Mutations in a minibinder against a Lachnospiraceae peptidase-domain protein

Target, a peptidase S24/S26A/S26B/S26C domain-containing protein from Lachnospiraceae: MRNAHQVDTEEYLKAVSALIAEGREVTVPVRGGSMNPFLADNRDCVLLVPVPERLRRGDIVLFRRSSGQYVLHRIVAVRRSRPGGHEPVYFMRGDAQEMTEGPVARAQVRALAARVMRQGRWLTDRDLRVLFFRHLWCRRYFPRRAALAVYRLVRRITADRTADNLQDSR

Starting binder, 82 residues: MPEYSPENIEVKVIEIDGKEFLLIAVKPKGERAYDLILLRLDDSDTYEFEVEENGKVVARFKATLVSKDGKNAKYKVEKLPL

Structure prediction before any mutation:
């Protein structure tokens, strides 16, 4: 956008993944809406760190689909791939999505989103929003569909008020 | 506001899928993590880049090739006026 040498998103995330594999931590902006309402485009950045020994339900991870696409979603379940094995597989879902994706192998997971930066500040691990989405939002009994419907309605009303004000001055 | 200076910027050439890129790691003073800028490498000796916060440019720099030893290249970073 700002100069002729800029790369596309896939090239960028591939470079990020490579640096994280070397042990670096990298801050990246959130793009897209699949992690709404917890993460929002043009509002949030995430700190991507090397994948820890244990990945847990509620963790947000960068992983690579078999198609080669990089995706930032939440782990909603952890399962063993076979009886007696210690090699877990993961099931992923965007906070704004209804469908669960998986199984995803550990090798496909490229980074953990360890922290969220919002309005120039890192959210703490004790932030109620962080705790709510990690522990409650991804649970099977939580009424996500109703909560998302309310969220989308509030967004629509807010956007309509803004658009009506601008359109009236045409 | 984070402070941006040339000594907190690392520049190196990286290869992705057989293509070369200029990888720029910007570490604002007092921060523990890097912001990454990735530029396509071409025949240019100088590459300009901008650091943004909240969609606003807060610093500008240029990286100028100083030496090239085979596949190892060293760049000098200079801050530009806004």
């Amino acid at each position: 956008m700002r100069n002729a040498h800029q790369v596309d998103t896939e090239e960028y995330l591939k470079a990020v993944s490579a640096l994280i594999a070397e042990g670096r931590e990298v801050t990246v902006p959130v793009r897209g809406g699949s992690m709404n309402p917890f993460l929002a485009d043009n509002r949030d950045c995430v700190l991507l760190v090397p994948v820890p020994e244990r990945l847990r339900r509620g963790d947000i991870v960068l992983f690579r689909r078999s198609s080669g696409q990089y995706v930032l979603h939440r782990i909603v379940a952890v399962r063993r791939s076979r009886p007696g094995g210690h090699e877990p597989v993961y099931f992923m879902r965007g906070d704004a999505q209804e469908m669960t994706e998986g199984p995803v192998a550990r090798a496909q997971v490229r980074a953990l989103a360890a922290r969220v930066m919002r309005q120039g500040r890192w959210l703490t691990d004790r932030d109620l929003r962080v705790l709510f989405f990690r522990h409650l939002w991804c649970r099977r009994y939580f009424p996500r569909r109703a909560a998302l419907a309310v969220y989308r309605l509030v967004r629509r009303i807010t956007a309509d008020r803004t658009a009506d004000n601008l359109q009236d001055s045409r | 506001m984070p402070e941006y200076s040339p000594e907190n910027i690392e520049v190196k050439v990286i290869e992705i899928d057989g293509k070369e890129f200029l990888l720029i790691a910007v570490k604002p003073k007092g921060e523990r993590a890097y912001d990454l800028i990735l530029l396509r490498l071409d025949d240019s000796d100088t590459y300009e880049f901008e650091v943004e916060e909240n969609g606003k440019v807060v610093a500008r720099f240029k990286a100028t090739l100083v030496s090239k030893d085979g596949k190892n290249a060293k760049y000098k970073v200079e801050k530009l006026p806004l």

All structures and binding effects here are computed predictions, not experimental measurements.

Variant 1. Which binds the target more tightly, I16L/L38E/E48L/E52M or the starting binder? Prediction: the starting binder, by far, so it remains the incumbent. Its Ile16 packs against target Lys14 and Ala15, and its Leu38 against target Val7, Tyr12 and Ala15, while Glu48 and Glu52 only graze the target. The variant cannot be placed reliably. Burying a charge at 38 is a plausible cause, but four simultaneous changes leave the blame unassigned.

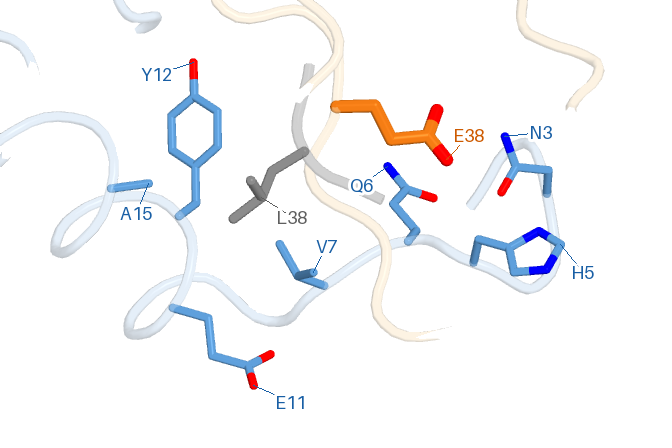
L38E laid onto the earlier pose near target Val7, Tyr12 and Ala15, with the old side chain gray, the new one orange and target residues blue. Each close-up shows one of several predicted models, with close polar atoms joined by dashes; the text counts only contacts that most of the models share.

Variant 2. Does R32H sacrifice binding strength? Prediction: yes, strength is sacrificed. Arg32, in a binder loop, forms a salt bridge with target Glu25, despite lying near the like charge of target Arg115. Histidine, shorter and mostly neutral, hardly reaches Glu25. Losing the positive charge there probably accounts for the drop.

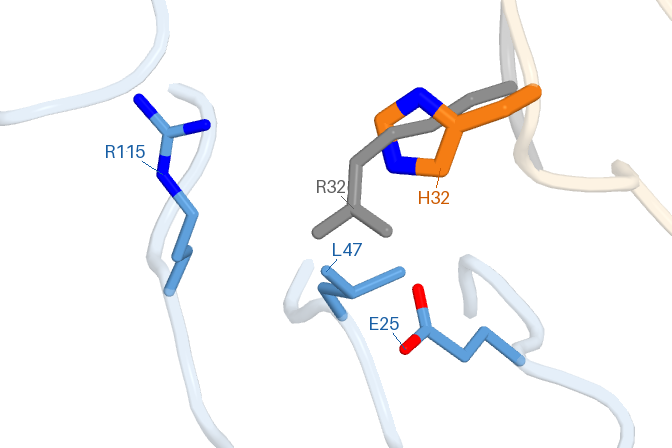
R32H with target Glu25, Leu47 and Arg115.

Variant 3. Can I order L38W without worrying about losing binding? Prediction: no, binding likely drops sharply. Leu38, on the binder's third strand, nestles among target Val7, Tyr12 and Ala15, and with tryptophan no dependable binding arrangement emerges. Both side chains are hydrophobic, which suggests the site has too little room for the large indole ring.

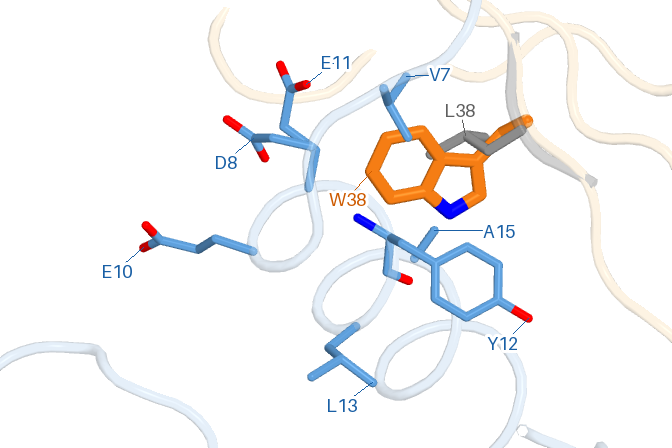
L38W laid onto the earlier pose beside target Val7, Tyr12 and Ala15.

Variant 4. Does R32Y improve recognition of the target? Prediction: no, recognition worsens. Tyrosine packs against target Leu47 and hydrogen-bonds to target Arg115, but gives up the salt bridge to target Glu25. The new contacts apparently do not make up for the missing positive charge.

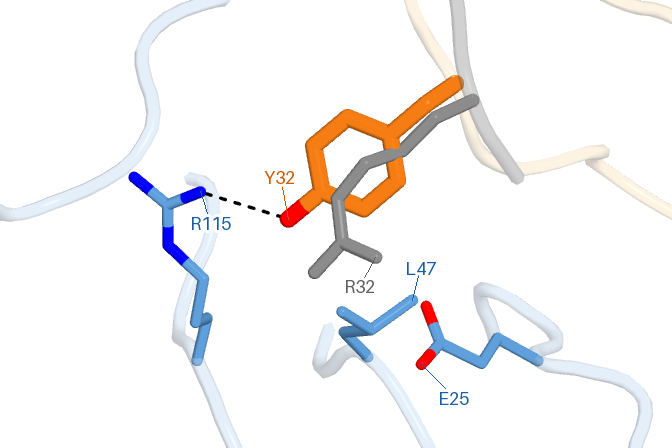
R32Y with target Glu25, Leu47 and Arg115.

Variant 5. Does R40Q favour binding or disfavour it? Prediction: it disfavours binding. Arg40, on the third strand, rests against target His5 and forms a salt bridge with target Glu11. Glutamine shows neither contact, though its backbone hydrogen-bonds to that of His5 and binder Leu38 gains packing against Glu11. The charge pair seems worth more than these replacements.

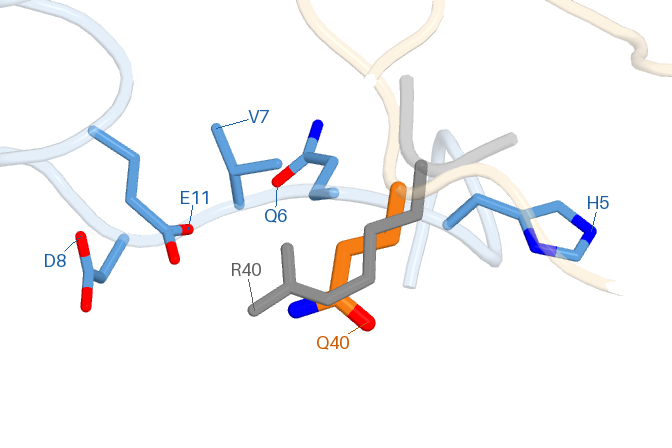
R40Q with target His5, Val7 and Glu11.

Variant 6. Is K12A/D17E/S44E/E50D positive, negative or null for affinity? Prediction: strongly negative, most likely. In the incumbent, Lys12 forms a salt bridge with target Glu22, and Asp17 with target Lys14. Ser44 has no lasting contact, and Glu50 only brushes target Arg2. Alanine removes one charge pair and the longer glutamate may disturb the other, but the modelled complex is too uncertain to tell, and no mutation is tested alone.

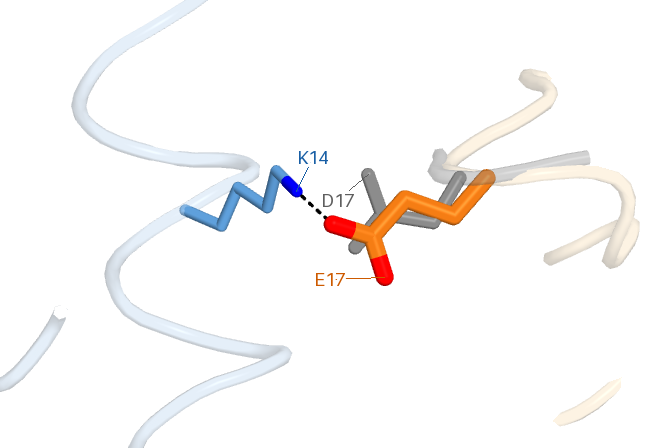
D17E with target Lys14.

Variant 7. Which binds more tightly, Y47L or the incumbent? Prediction: the incumbent, by a wide margin. Tyr47, on the fourth strand, only skims target His5, yet the leucine variant finds no convincing position on the target. So light a contact does not explain the loss. The ring may help support the binder's own fold.

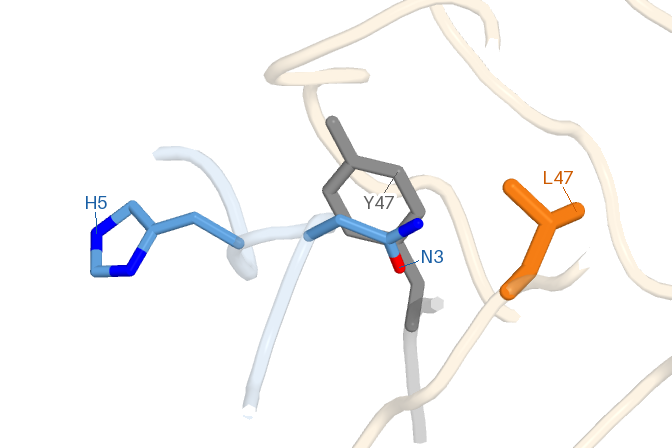
Y47L with target Asn3 and His5.

Variant 8. Does L23I cost binding strength? Prediction: yes, a great deal. Leu23, on the second strand, packs against Leu19 in a target helix, whereas the isoleucine variant has no trustworthy bound structure. Isoleucine is the same size but branches nearer the backbone, so this spot may depend on leucine's particular shape.

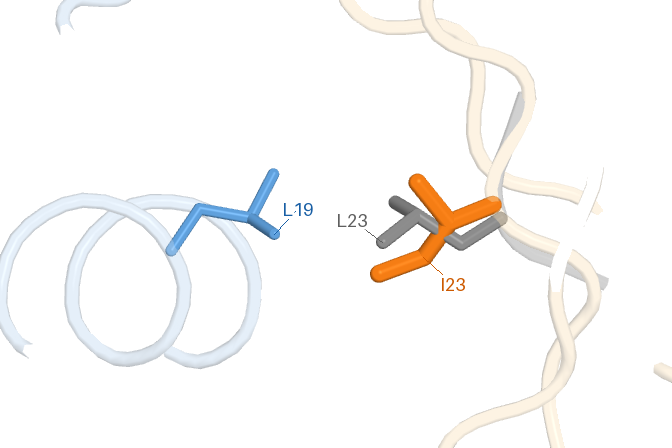
L23I with target Leu19.

Variant 9. Can I order L36I without fear of losing binding? Prediction: yes, binding should improve, and L36I becomes the incumbent. Leu36, on the third strand, packs against target Tyr12, Val16 and Leu19. Isoleucine keeps Tyr12 and Leu19 and trades Val16 for Val26, on a target strand. Binder Ala33 also gains Val26, and binder Arg32 meets target Leu47. The earlier branch point, a liability at 23, may here seat the binder better between the target's helix and strand.

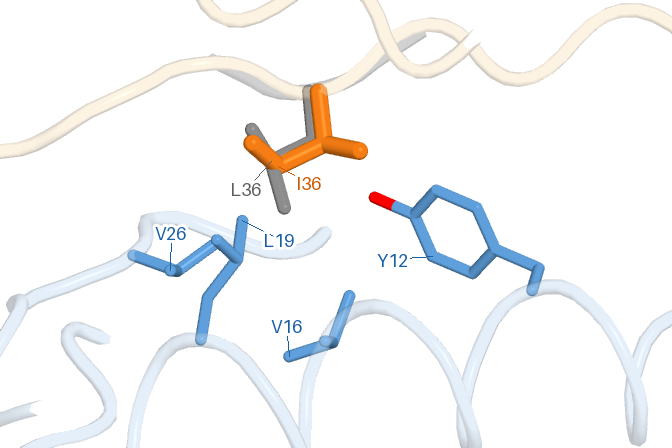
L36I with target Tyr12, Val16, Leu19 and Val26.

Variant 10. Does V13P/A25V/Y34F/K71N confer better recognition? Prediction: no, recognition worsens. The incumbent's Tyr34 lies against target Arg24 and makes backbone hydrogen bonds with target Glu25 and Thr27; phenylalanine keeps only the Thr27 pairing. Binder Arg32 and Ala33 also lose packing against Glu25, although Ile36 gains some on the target helix. Binder Val25 grazes Arg24, and positions 13 and 71 make no regular contact. A looser strand pairing or a proline disrupting the first strand could be responsible, but neither is isolated.

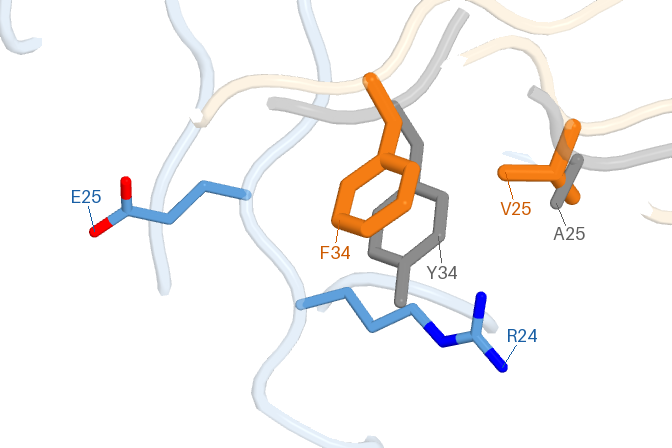
Y34F/A25V with target Arg24 and Glu25.

Variant 11. Does M1N/Y34D/D35L/E50D favour or disfavour binding? Prediction: it favours binding, and all four mutations pass into the incumbent. Asp34 replaces tyrosine's packing against target Arg24 with a salt bridge and retains both backbone pairings. Leu35 packs against target Thr27, which aspartate scarcely reached, and binder Ile36 adds a hydrogen bond involving the backbone to target Tyr12. Position 1 stays out of contact. Salt bridges from binder positions 50, 12 and 19 to target Arg2, Glu22 and Glu11, respectively, disappear. The changes at 34 and 35 plausibly outweigh those losses, though the gain belongs to the set.

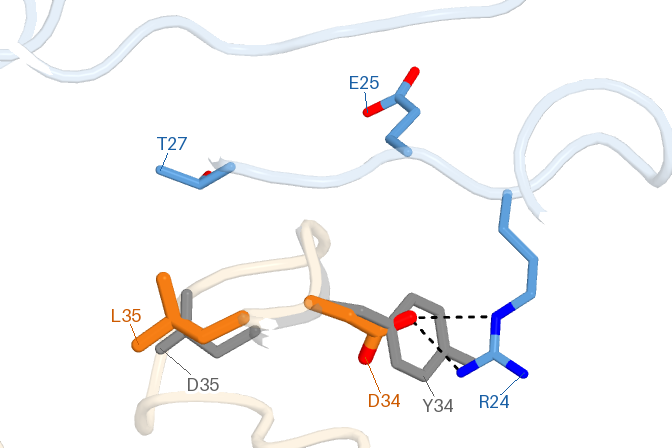
Y34D/D35L with target Arg24, Glu25 and Thr27.

Variant 12. Is E3K positive, negative or null for affinity? Prediction: positive, most likely, and it is carried forward. Neither side chain at this loop position stays in touch with the target, so no direct contact explains the gain. Elsewhere, binder Lys19 recovers its salt bridge with target Glu11, Leu38 packs against that glutamate, and Ala33 against target Val26, while hydrogen bonds to target Trp122 and Asn3 vanish. The charge reversal may act indirectly.

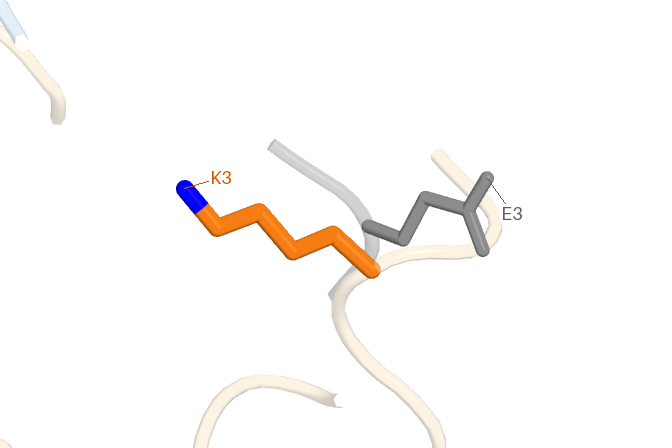
E3K, with no target residue close enough to draw.

Variant 13. Which binds more tightly, R32K or the incumbent? Prediction: neither; they look equivalent, and Arg32 stays. Lysine makes only a glancing contact with target Glu25, where arginine forms a salt bridge. Since histidine and tyrosine both fare worse on the starting binder, a flexible, positively charged side chain may matter more than an exact pairing.

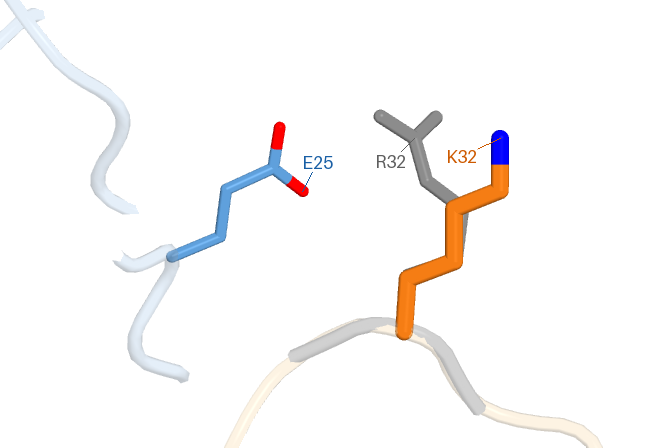
R32K with target Glu25.

Variant 14. Does D34R sacrifice binding strength? Prediction: yes, heavily. The salt bridge with target Arg24 goes, as does the backbone pairing with target Glu25, leaving only the one with Thr27. Binder Ala33 also loses its packing against target Val26. Setting one arginine beside another probably causes repulsion and loosens the strand pairing. This single change supports the value of Asp34 without proving that it drives the gain in variant 11.

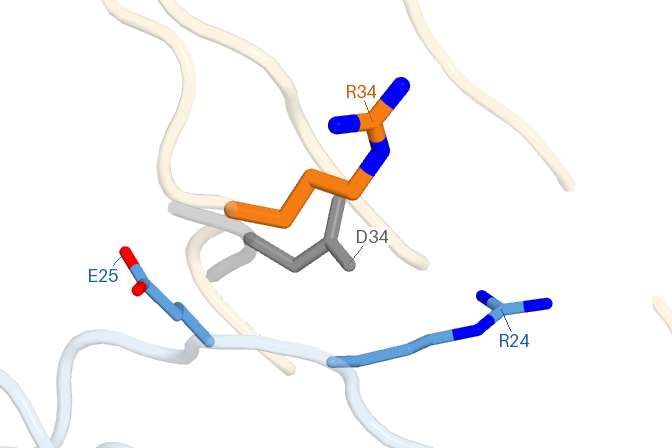
D34R with target Arg24 and Glu25.

Variant 15. Can I order P2L without worrying about binding? Prediction: yes, binding should hold steady, though the incumbent keeps Pro2. Neither proline nor leucine makes a lasting target contact from this end of the chain. Binder Glu31 regains a hydrogen bond to target Trp122, with no evident benefit.

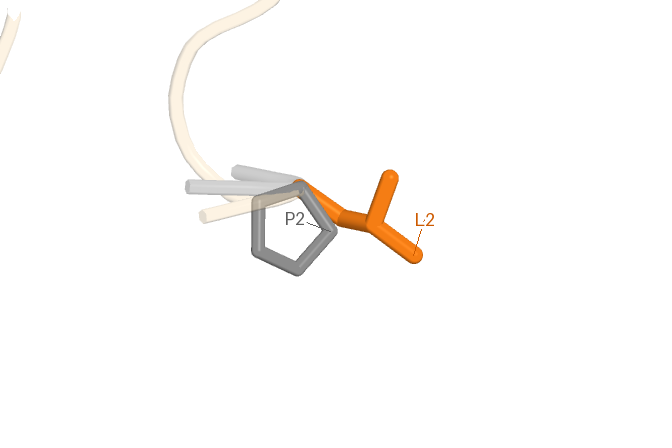
P2L, with no target residue near enough to show.

Variant 16. Does T46V improve recognition of the target? Prediction: no, recognition is unaffected, and Thr46 stays. Valine swaps a hydroxyl for a methyl while keeping the branched shape that suits the fourth strand. Neither residue engages the target consistently, which probably explains the indifference.

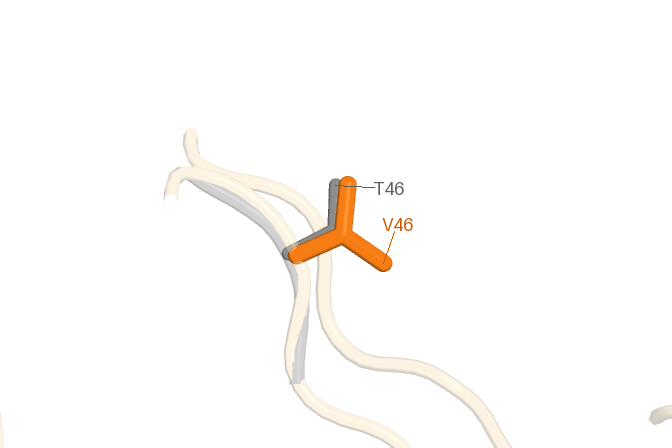
T46V, with no target residue in drawing range.

Variant 17. Does N54G favour binding or disfavour it? Prediction: neither, it seems, so the incumbent stands. Asn54, in a binder loop, has no persistent contact, and glycine merely brushes target Asn42. Binder Leu38 loses its packing against target Glu11 at no apparent cost.

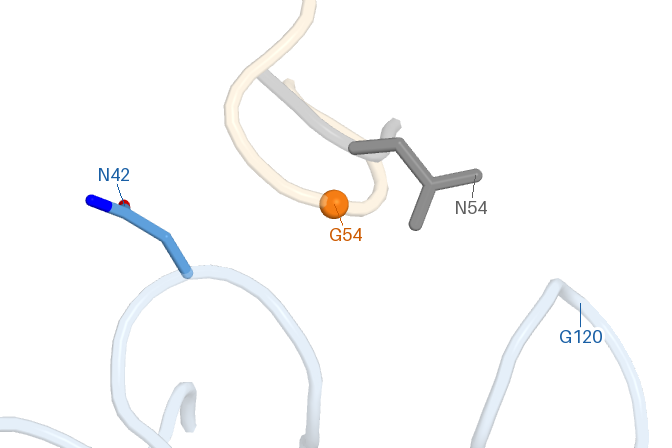
N54G with target Asn42 and Gly120.

The best design overall is variant 12, which carries M1N/E3K/Y34D/D35L/L36I/E50D. It is predicted to bind far better than the starting binder, with a confidently modelled interface.

Final binder: NPKYSPENIEVKVIEIDGKEFLLIAVKPKGERADLIILLRLDDSDTYEFDVEENGKVVARFKATLVSKDGKNAKYKVEKLPL

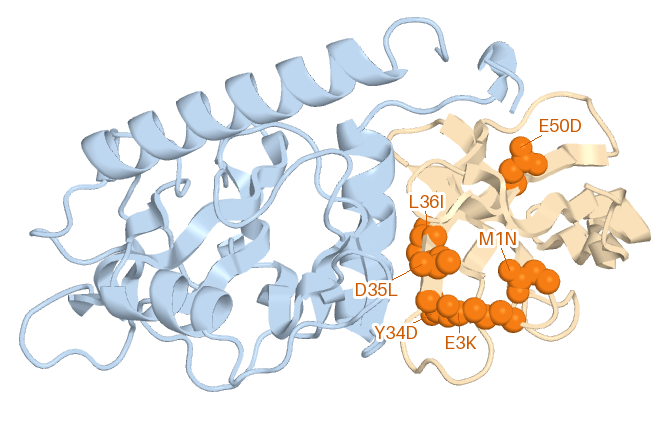
The final complex, with the target pale blue, the binder pale orange and side chains that differ from the start as orange spheres.

The predictions favour a binder whose third strand pairs with the backbone of target Glu25 and Thr27 while laying medium-sized aliphatic side chains against the neighbouring helix. That means Ile36 against target Tyr12, Val16, Leu19 and Val26, Leu38 against target Val7, Tyr12 and Ala15, and, from the second strand, Leu23 against target Leu19. Binder Ile16 and Phe21 extend this packing.

Around that core, they favour complementary charges: Arg40 for target Glu11, arginine or lysine at 32 near target Glu25, and Asp34 for target Arg24. Asp34 and Leu35, which covers target Thr27, show their benefit only as part of a group. Tyr47, beside target His5, and Lys3 are worth keeping, although contacts do not explain their value.

The changes to avoid are tryptophan and possibly a charge at 38, isoleucine at 23, arginine at 34, histidine or tyrosine at 32, glutamine at 40 and leucine at 47. Binder positions 2, 46 and 54 each tolerate the one substitution tried, with no predicted gain.